# Mutating a minibinder against a BURP domain-containing protein

A surface that mixes greasy side chains with charged and polar ones poses an awkward chemical problem: a binder has to cover the former while compensating the latter for any water it displaces. The site on this target, a BURP domain-containing protein from Malvaceae, was such a surface, spread across loops, strands and helices.

Target sequence: MMEDSGNDEDYGSGDPTMGFEPGNASPNNRTIYFFENDIHPGKKMKLDQLTKAINEARFLSRQVADSMPFSKDEFPAILEQFSLKPESAEAKAINRTITNCERRTIRGEDMYCAKSMESFVELGVSKLGNKNIKVLSSEVEIRDMGNSEFTIVDEGLEMVGEKEIVCHKEKYPYAVFLCHSLDKSAVYKVPLVGEDGSKIKALAVCHRDTSAWNPMHMAFYILKVKPGEVPICHFLMREDLVWIQN

Starting minibinder, 93 residues: DKELDELKEKLKKLLKKIKKGEYDEDEIEEVISMVFKRVMEAYGDYDYDDFDDYEELKEEFLEYMLDNIDEDAEDAIDYLIDLVENPQEFYYI

Co-folded model of the target and the binder:
Amino acid sequence: MMEDSGNDEDYGSGDPTMGFEPGNASPNNRTIYFFENDIHPGKKMKLDQLTKAINEARFLSRQVADSMPFSKDEFPAILEQFSLKPESAEAKAINRTITNCERRTIRGEDMYCAKSMESFVELGVSKLGNKNIKVLSSEVEIRDMGNSEFTIVDEGLEMVGEKEIVCHKEKYPYAVFLCHSLDKSAVYKVPLVGEDGSKIKALAVCHRDTSAWNPMHMAFYILKVKPGEVPICHFLMREDLVWIQN
Amino acid sequence: DKELDELKEKLKKLLKKIKKGEYDEDEIEEVISMVFKRVMEAYGDYDYDDFDDYEELKEEFLEYMLDNIDEDAEDAIDYLIDLVENPQEFYYI
Repeated sequence: MMEDSGNDEDYGSGDPTMGFEPGNASPNNRTIYFFENDIHPGKKMKLDQLTKAINEARFLSRQVADSMPFSKDEFPAILEQFSLKPESAEAKAINRTITNCERRTIRGEDMYCAKSMESFVELGVSKLGNKNIKVLSSEVEIRDMGNSEFTIVDEGLEMVGEKEIVCHKEKYPYAVFLCHSLDKSAVYKVPLVGEDGSKIKALAVCHRDTSAWNPMHMAFYILKVKPGEVPICHFLMREDLVWIQN
Repeated sequence: DKELDELKEKLKKLLKKIKKGEYDEDEIEEVISMVFKRVMEAYGDYDYDDFDDYEELKEEFLEYMLDNIDEDAEDAIDYLIDLVENPQEFYYI
């Protein structure tokens, strides 16, 4: 259950003195989308989504994965293969993953669902080349599972790439990554520290041209901006991966 | 998807009522709230009951959509239909 929605909509800090200092105010809402200019030491963020248990599904080999159904038309066969009832939470997650993998792309987006280790590696190499590429993930050291407030710190804060492929791990019985790239984006390493001593070396992707996004995208409501007006960033989940080229 | 078809029909009926001037704001808010719920359910990488401020986010969405309906109801309803048909396109980045 969400806590009381008594947070202030007025967008300013709780400090009435000389004006707005967005990095120093404690957040009332979970930080889902934020501005690229928010990436600075001292910025406080509520990030309990980054402290949750991770999806531990493992990759299949290409041969095995390619032999398994993976389409909406094949959904009944998929459920039978995993012995799942259509109304189960697992079946709903499978349906959502396949729907995400079959969605249409927007202008400037390239998308591919990797269902095996081989296809995941081949994607990175085919799109970025085989020199000076690497895979990054978030690093999380949590001391208190109940702590959700974090502060960006200076040591380790850096932009690490502007040509990348972000891979979101989908909920599925084996590892499936929805990988995509969008023109004019950048990836940051964002070190965060909680008051309890928890540490997150988070990865944020910033999209600098949002003009092709659907104008009803939730980020525009949450941030109260229009398409193309300002860069919009979000963190990768713990189980997400990003290919980068140095 | 039976729920999707029902919601699309509610949106089409709402547009007809708005064009006739036969709507009330409570009915509009109810239908827009159903759209918001569908979008948040499709946003499954973040479990929607983890939003501290789900109701505030819903109110912001409602206010935005009410303004758009006042400006051009047909365009606003068309956008809502697109949103319920393809919710993942509006949040996946």

Nothing was measured in the laboratory; all structures and binding effects were computed. A script chose the mutations, and each candidate was built on the best design so far and compared with it.

## Tyr46→Phe + Ile93→Gln

This candidate was predicted to bind more loosely than the starting design and was dropped. The mutations removed a hydroxyl in binder helix 2 and made the C-terminal side chain polar. Neither design could be placed reliably on the target, so contacts offered no explanation.

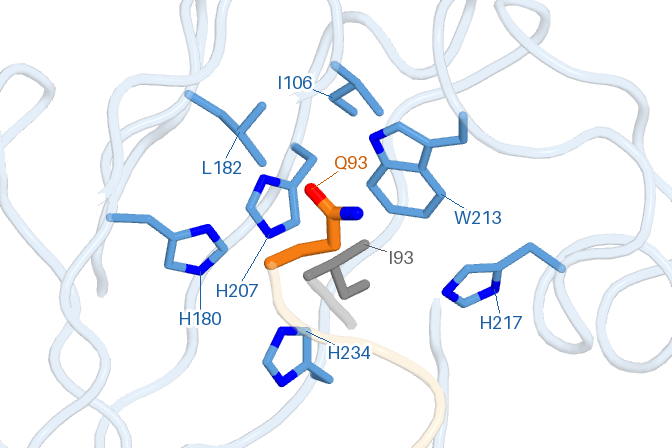
Ile93→Gln, with the old side chain gray, the new one orange and target residues, including Ile106, Leu182 and Trp213, blue. These views use one predicted model apiece and draw its polar contacts as dashes; the description keeps to bonds found in a majority of the models.

## Glu56→Asp + Phe90→Met

Predicted binding worsened with this pair, and the starting design stayed. An acid in binder helix 3 became shorter, and a ring in helix 5 became a flexible thioether. With the docking uncertain before and after, neither mutation could be singled out.

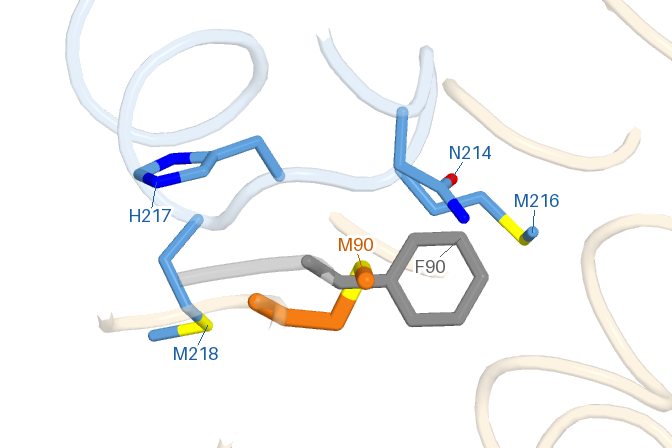
Phe90→Met with target Asn214, Met216, His217 and Met218.

## Ile93→Gln

On its own, Ile93→Gln compromised computed affinity and was discarded. The binding geometry remained unsettled, but both candidates carrying this glutamine had lost ground, suggesting a preference for a hydrophobic side chain at the binder's C-terminus.

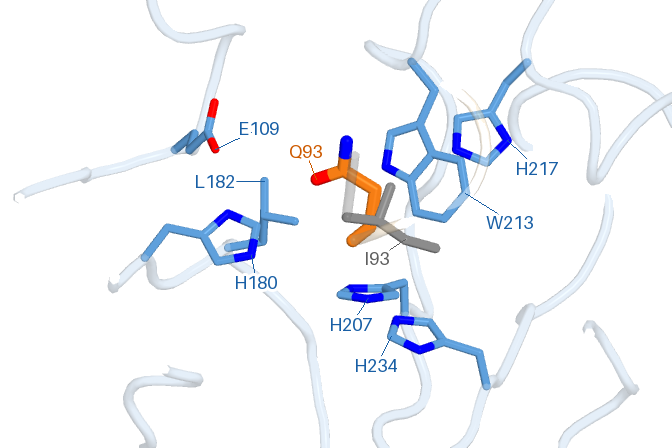
Ile93→Gln with target Glu109, Leu182, Trp213 and nearby histidines.

## Tyr91→Glu

Between Tyr91→Glu and the starting design, the predicted advantage went to the starting design, which was retained. Trading an aromatic ring for a carboxylate in helix 5 may have removed useful surface, though there was no dependable complex in which to check.

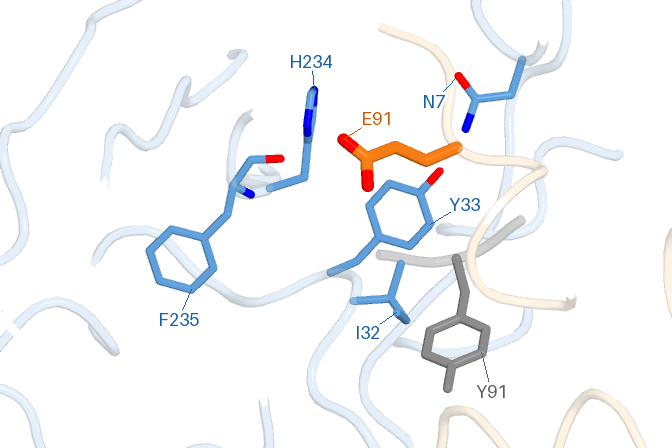
Tyr91→Glu, with the old binder laid onto the new pose, beside target residues including Ile32, Tyr33 and His234.

## Glu55→Gln

Bearing Glu55→Gln, the binder was expected to bind with about the same strength, and the mutation was not adopted. Its placement stayed uncertain. Since glutamine keeps the shape of glutamate without its charge, this helix 3 charge seemed to matter little.

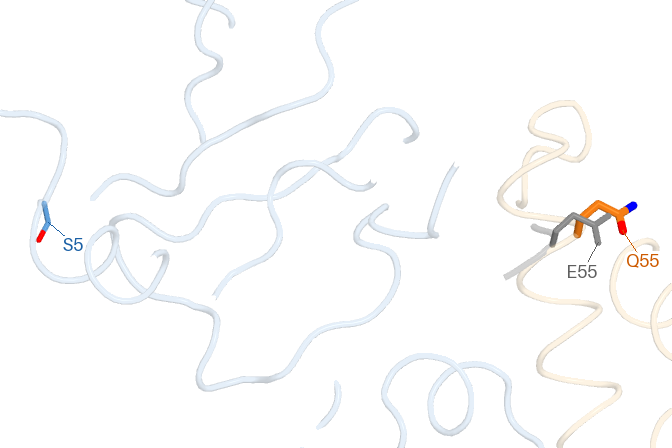
Glu55→Gln with target Ser5.

## Glu89→Ile

The computed change in binding for Glu89→Ile was a decrease, so the glutamate stayed. Neither model supplied trustworthy contacts. The cost may have come from losing a negative charge or from putting a β-branched residue into helix 5.

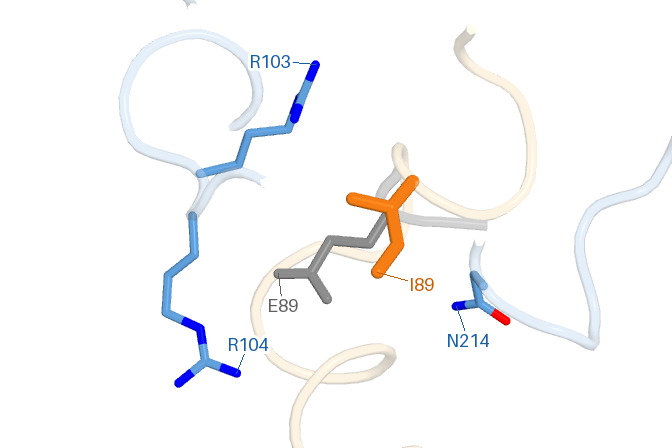
Glu89→Ile with target Arg103, Arg104 and Asn214.

## Gln88→Tyr

Gln88→Tyr was modelled as probably looser than the starting design and was set aside. A bulky phenol replaced an amide in helix 5, and the binder still lacked a well-defined position from which to read a cause.

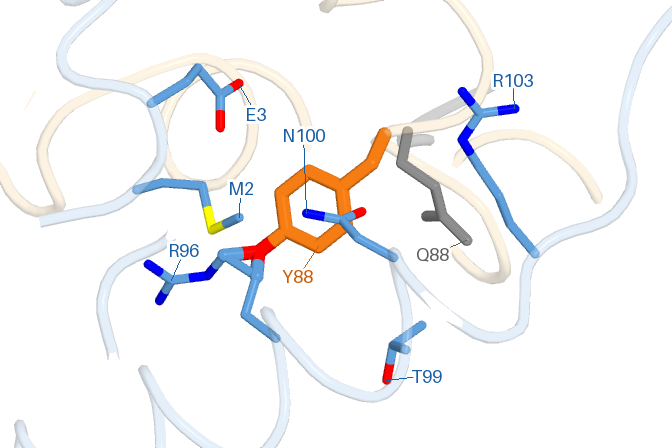
Gln88→Tyr with target residues including Arg96, Asn100 and Arg103.

## Gln88→Glu

Predicted binding improved greatly with Gln88→Glu, which became the best design so far. For the first time the binder settled into a credible position, with its Glu88 resting against target Arg103.

Glutamate is almost the same size as glutamine, and the larger, neutral tyrosine had done worse, so charge was the likely cause. An acid would suit this arginine-rich stretch of the target, although the contact seen here was packing rather than a salt bridge.

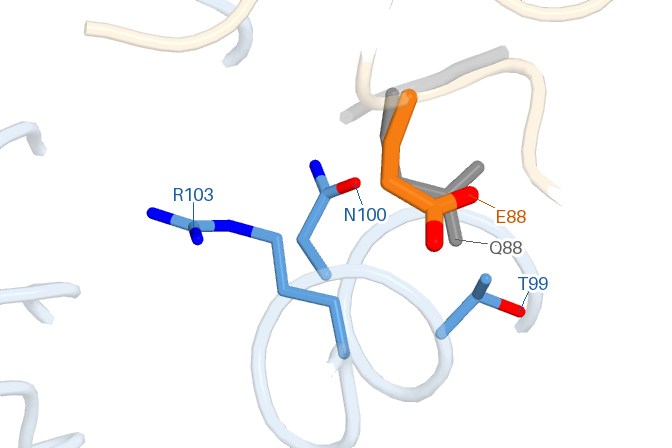
Gln88→Glu with target Thr99, Asn100 and Arg103.

## Tyr46→Ile

The Tyr46→Ile mutation severely compromised predicted affinity and was rejected. Binder Tyr46 had only grazed target Lys171, yet with isoleucine the complex lost its defined arrangement. So faint a contact did not explain the loss; the β-branched replacement may have disturbed binder helix 2.

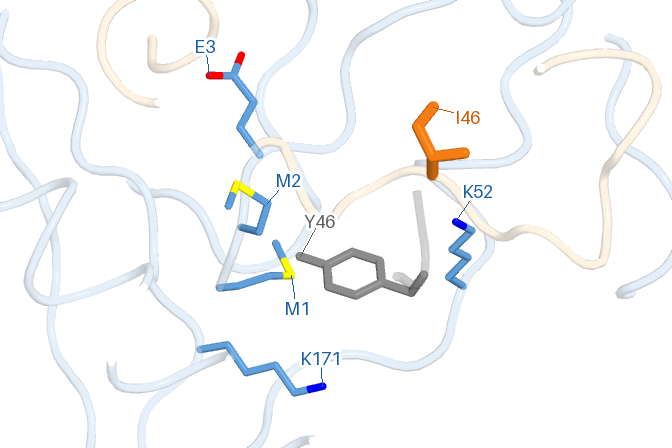
Tyr46→Ile, with the variant laid onto the earlier design's pose, beside target residues including Lys52 and Lys171.

## Tyr92→Met

Against Tyr92→Met, the best design so far held a large predicted advantage and was kept. Binder Tyr92 had lain against target Arg103, whereas methionine touched target Ile106 and made a backbone hydrogen bond to target His217.

Elsewhere, binder Asp47 gained a salt bridge to target Lys52, and binder Tyr64 left target Phe220. The new contacts apparently could not replace the tyrosine, whose flat ring is well suited to lying along an arginine.

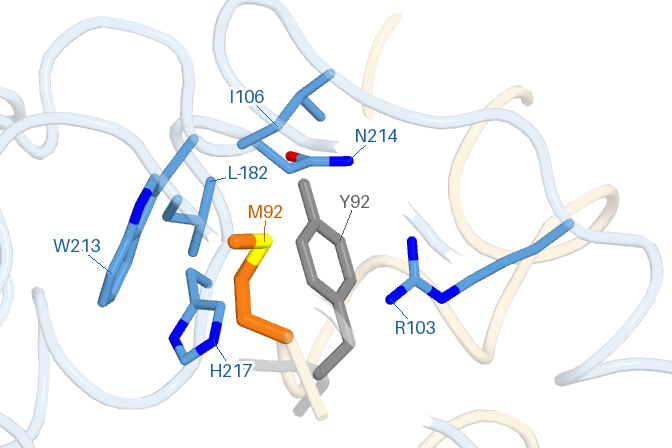
Tyr92→Met with target residues including Arg103, Ile106 and His217.

## Tyr79→Ser

Bearing Tyr79→Ser, the binder was predicted to bind more strongly, and the mutation was carried forward alongside Glu88. In helix 4, the tyrosine had covered target Pro215 and Met216, while serine touched only Met216.

However, binder Asn86 now met target Arg104, and binder Glu89 met target Asn214. Removing the bulky ring plausibly let the neighboring part of the binder sit closer, outweighing the local loss.

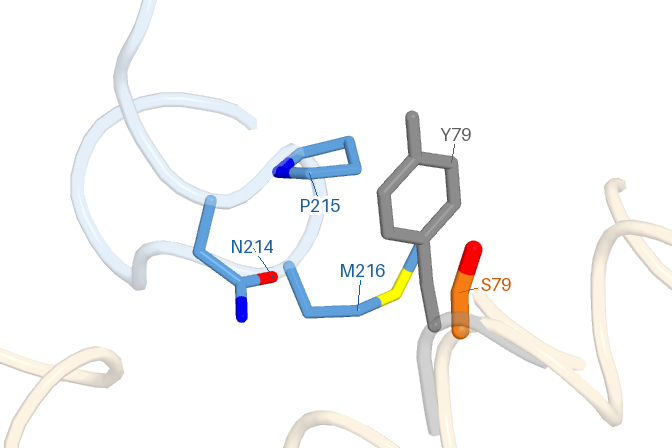
Tyr79→Ser with target Asn214, Pro215 and Met216.

## Phe90→Leu + Tyr92→Glu

Computed binding decreased sharply for this pair, which was discarded. Binder Phe90 had nestled against target Met218 and Tyr221, with a main-chain hydrogen bond to Met218; leucine engaged target His217 instead. Binder Tyr92 had contacted target Arg103, His168 and Leu178 and hydrogen-bonded to Glu170, but glutamate made only a backbone hydrogen bond to target His180.

The binder shifted, and its Glu89 lost target Asn214. Losing aromatic surface was a likely cause, as was placing an acid where target Glu170 had found a partner, but the mutations' shares could not be separated.

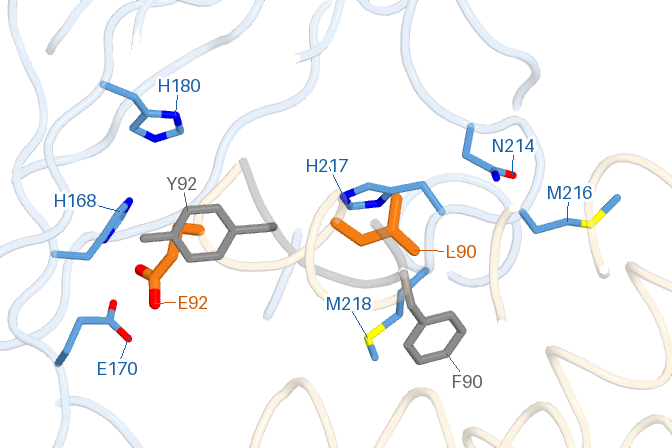
Phe90→Leu + Tyr92→Glu with target residues including Glu170, His180, His217 and Met218.

## Tyr91→Phe

Tyr91→Phe was predicted to be looser than the best design so far and was not kept. Binder Tyr91 had hydrogen-bonded to target Asn100 and, through its backbone, to target Tyr33 and His217. Phenylalanine retained only the Tyr33 bond and leaned on target Met218.

As the binder moved, its Asp53 lost a salt bridge to target Arg30, and its Ile93 lost target Tyr33 and His180. With glutamate also unfavorable earlier, this position seemed to benefit from ring and hydroxyl together.

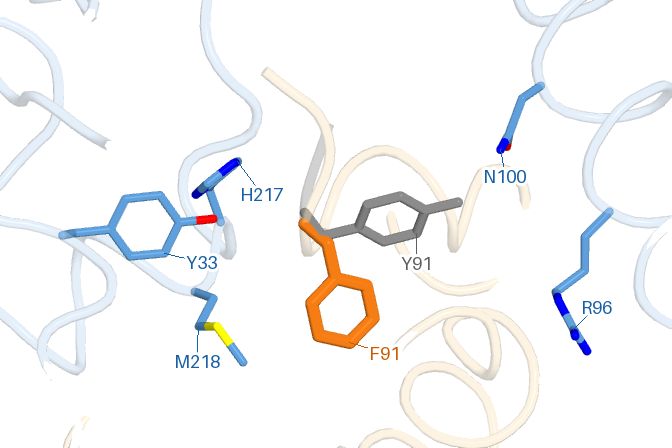
Tyr91→Phe with target Tyr33, Arg96, Asn100, His217 and Met218.

## Tyr64→His

Predicted binding held roughly steady with Tyr64→His, leaving the best design so far unchanged. Histidine in helix 3 preserved the tyrosine's hydrogen bond to the backbone of target Pro215 and its packing against Met216 and Tyr221, and added target Phe220.

Gains elsewhere, such as binder Met40 on target Met218, appeared to balance losses, including the salt bridge from binder Asp53 to target Arg30. A smaller ring with a hydrogen-bond donor seemed able to do the same job.

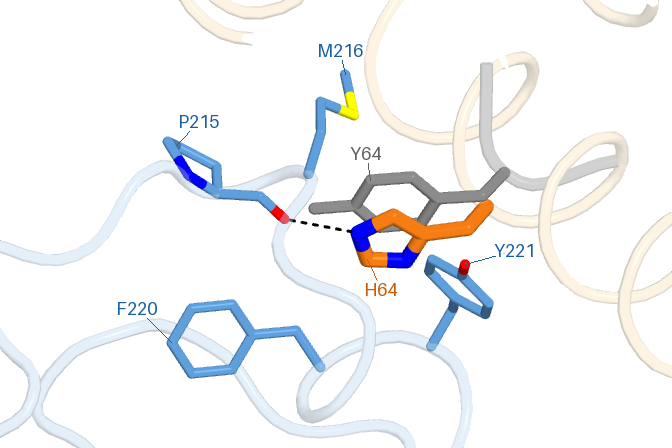
Tyr64→His with target Pro215, Met216, Phe220 and Tyr221.

## Tyr64→Val + Phe90→Asn

Together these mutations compromised modelled affinity and were dropped. Binder Val64 still touched target Met216 and Tyr221, but its side chain could not donate the hydrogen bond to Pro215. Binder Asn90 formed hydrogen bonds with target Tyr33, His217 and Met218 while giving up the phenylalanine's contact with Tyr221.

The binder repositioned, separating its Glu88 from target Arg103 and breaking the salt bridge between its Glu89 and target Arg104. The added hydrogen bonds apparently did not repay these losses, for which either mutation could have been responsible.

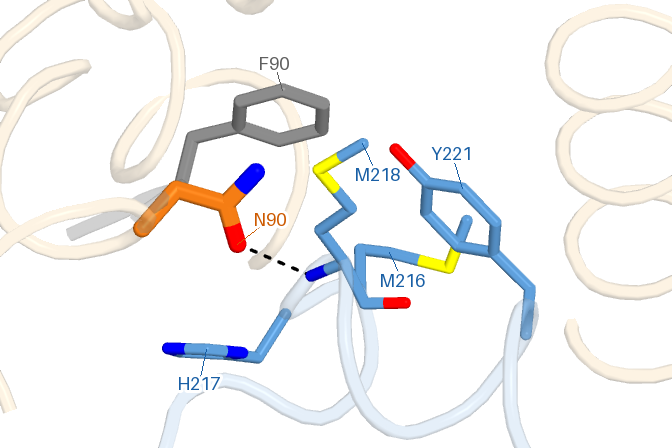
Phe90→Asn with target Met216, His217, Met218 and Tyr221.

## Glu89→Leu

In the comparison with Glu89→Leu, the predicted advantage lay with the best design so far, so glutamate remained. Binder Glu89 had made a salt bridge to target Arg104 and a hydrogen bond to target Asn214; leucine merely rested on Asn214. Binder Asn86 also lost target Arg104. Like the earlier isoleucine result, this suggested that hydrocarbon was a poor substitute for the carboxylate.

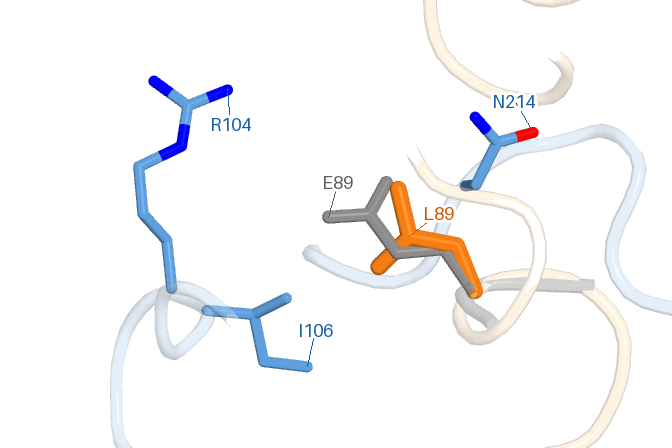
Glu89→Leu with target Arg104, Ile106 and Asn214.

## Tyr48→Phe + Tyr64→His

With both mutations, the binder was expected to bind more strongly, and it became the best design so far. Binder Tyr48, in a loop, had made no lasting target contact, whereas phenylalanine found target Ile32, a fitting partner for a nonpolar ring. Binder His64 again kept the tyrosine's contacts and added target Phe220.

The complex rearranged, bringing binder Met40, Ala42 and Tyr43 onto target Met218, Arg96 and Tyr33, respectively, while binder Met65, Ser79 and Leu83 left target Met216. Because Tyr64→His alone had tied on the same background, Phe48 probably drove the gain, though it may have needed the histidine.

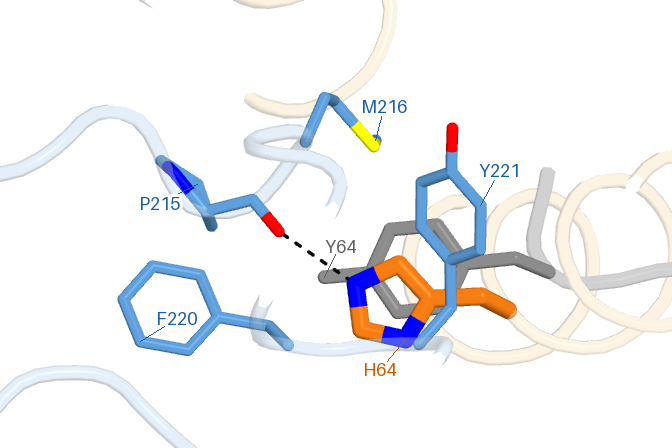
Tyr64→His in the paired candidate, with target Pro215, Met216, Phe220 and Tyr221.

## Asp53→Glu

Asp53→Glu brought a decrease in computed binding and was rejected. Both acids formed a salt bridge from binder helix 3 to target Arg30, but with glutamate the binder shifted. Its Met40, Ala42 and Tyr43 lost their recently gained contacts, and its Met65, Ser79 and Leu83 returned to target Met216. The extra methylene may have preserved the ion pair at the expense of how helix 2 was seated.

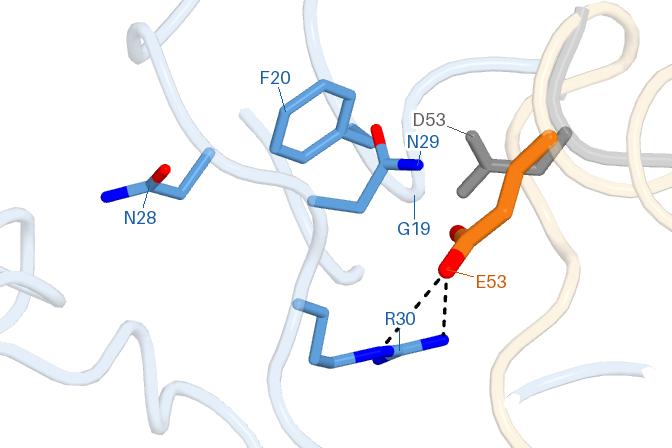
Asp53→Glu with target residues including Asn28, Asn29 and Arg30.

## Tyr48→Phe + Tyr64→His + Tyr79→Ser + Gln88→Glu

The overall best design carried these four mutations. It was predicted to bind far better than the start, with a confidently modelled interface.

Final sequence: DKELDELKEKLKKLLKKIKKGEYDEDEIEEVISMVFKRVMEAYGDYDFDDFDDYEELKEEFLEHMLDNIDEDAEDAIDSLIDLVENPEEFYYI

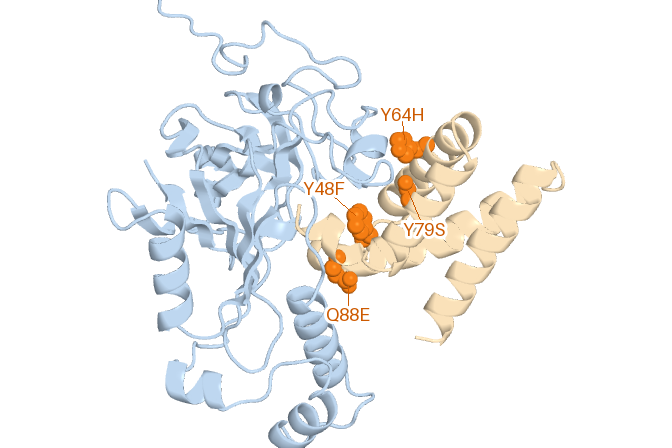
The final complex, with the target pale blue, the binder pale orange and the side chains that differ from the start as orange spheres.

## What the target wanted from a binder

The predictions favored acids facing the target's basic residues. The largest gain came from binder Glu88, which ended in a salt bridge with target Arg96. Binder Asp47, Asp53 and Asp82 paired with target Lys52, Arg30 and Arg104, respectively, and binder position 89 preferred glutamate to either hydrophobic replacement.

They also favored an aromatic and hydrophobic C-terminal segment. Binder Phe90 lay against target Asn214 and His217, and binder Tyr92 combined packing on target His168 and Leu178 with hydrogen bonds to Asn100 and Glu170. Binder Ile93 sat among target Ile106, Leu182, Trp213 and His217. Tyrosine was preferred at binder position 91 too, although the final contacts did not show why.

Elsewhere, the models favored a hydrogen-bonding ring, histidine or tyrosine, at binder position 64 and a small side chain at 79, both beside target Pro215. Near target Ile32 they favored the rings of binder Tyr46 and Phe48.

The predictions argued against aliphatic replacements for binder Tyr46 or Tyr92, glutamine at 93, and a longer acid at 53. Nor did they reward negative charge everywhere: candidates that put glutamate in place of binder Tyr91 or Tyr92 were predicted to bind less well.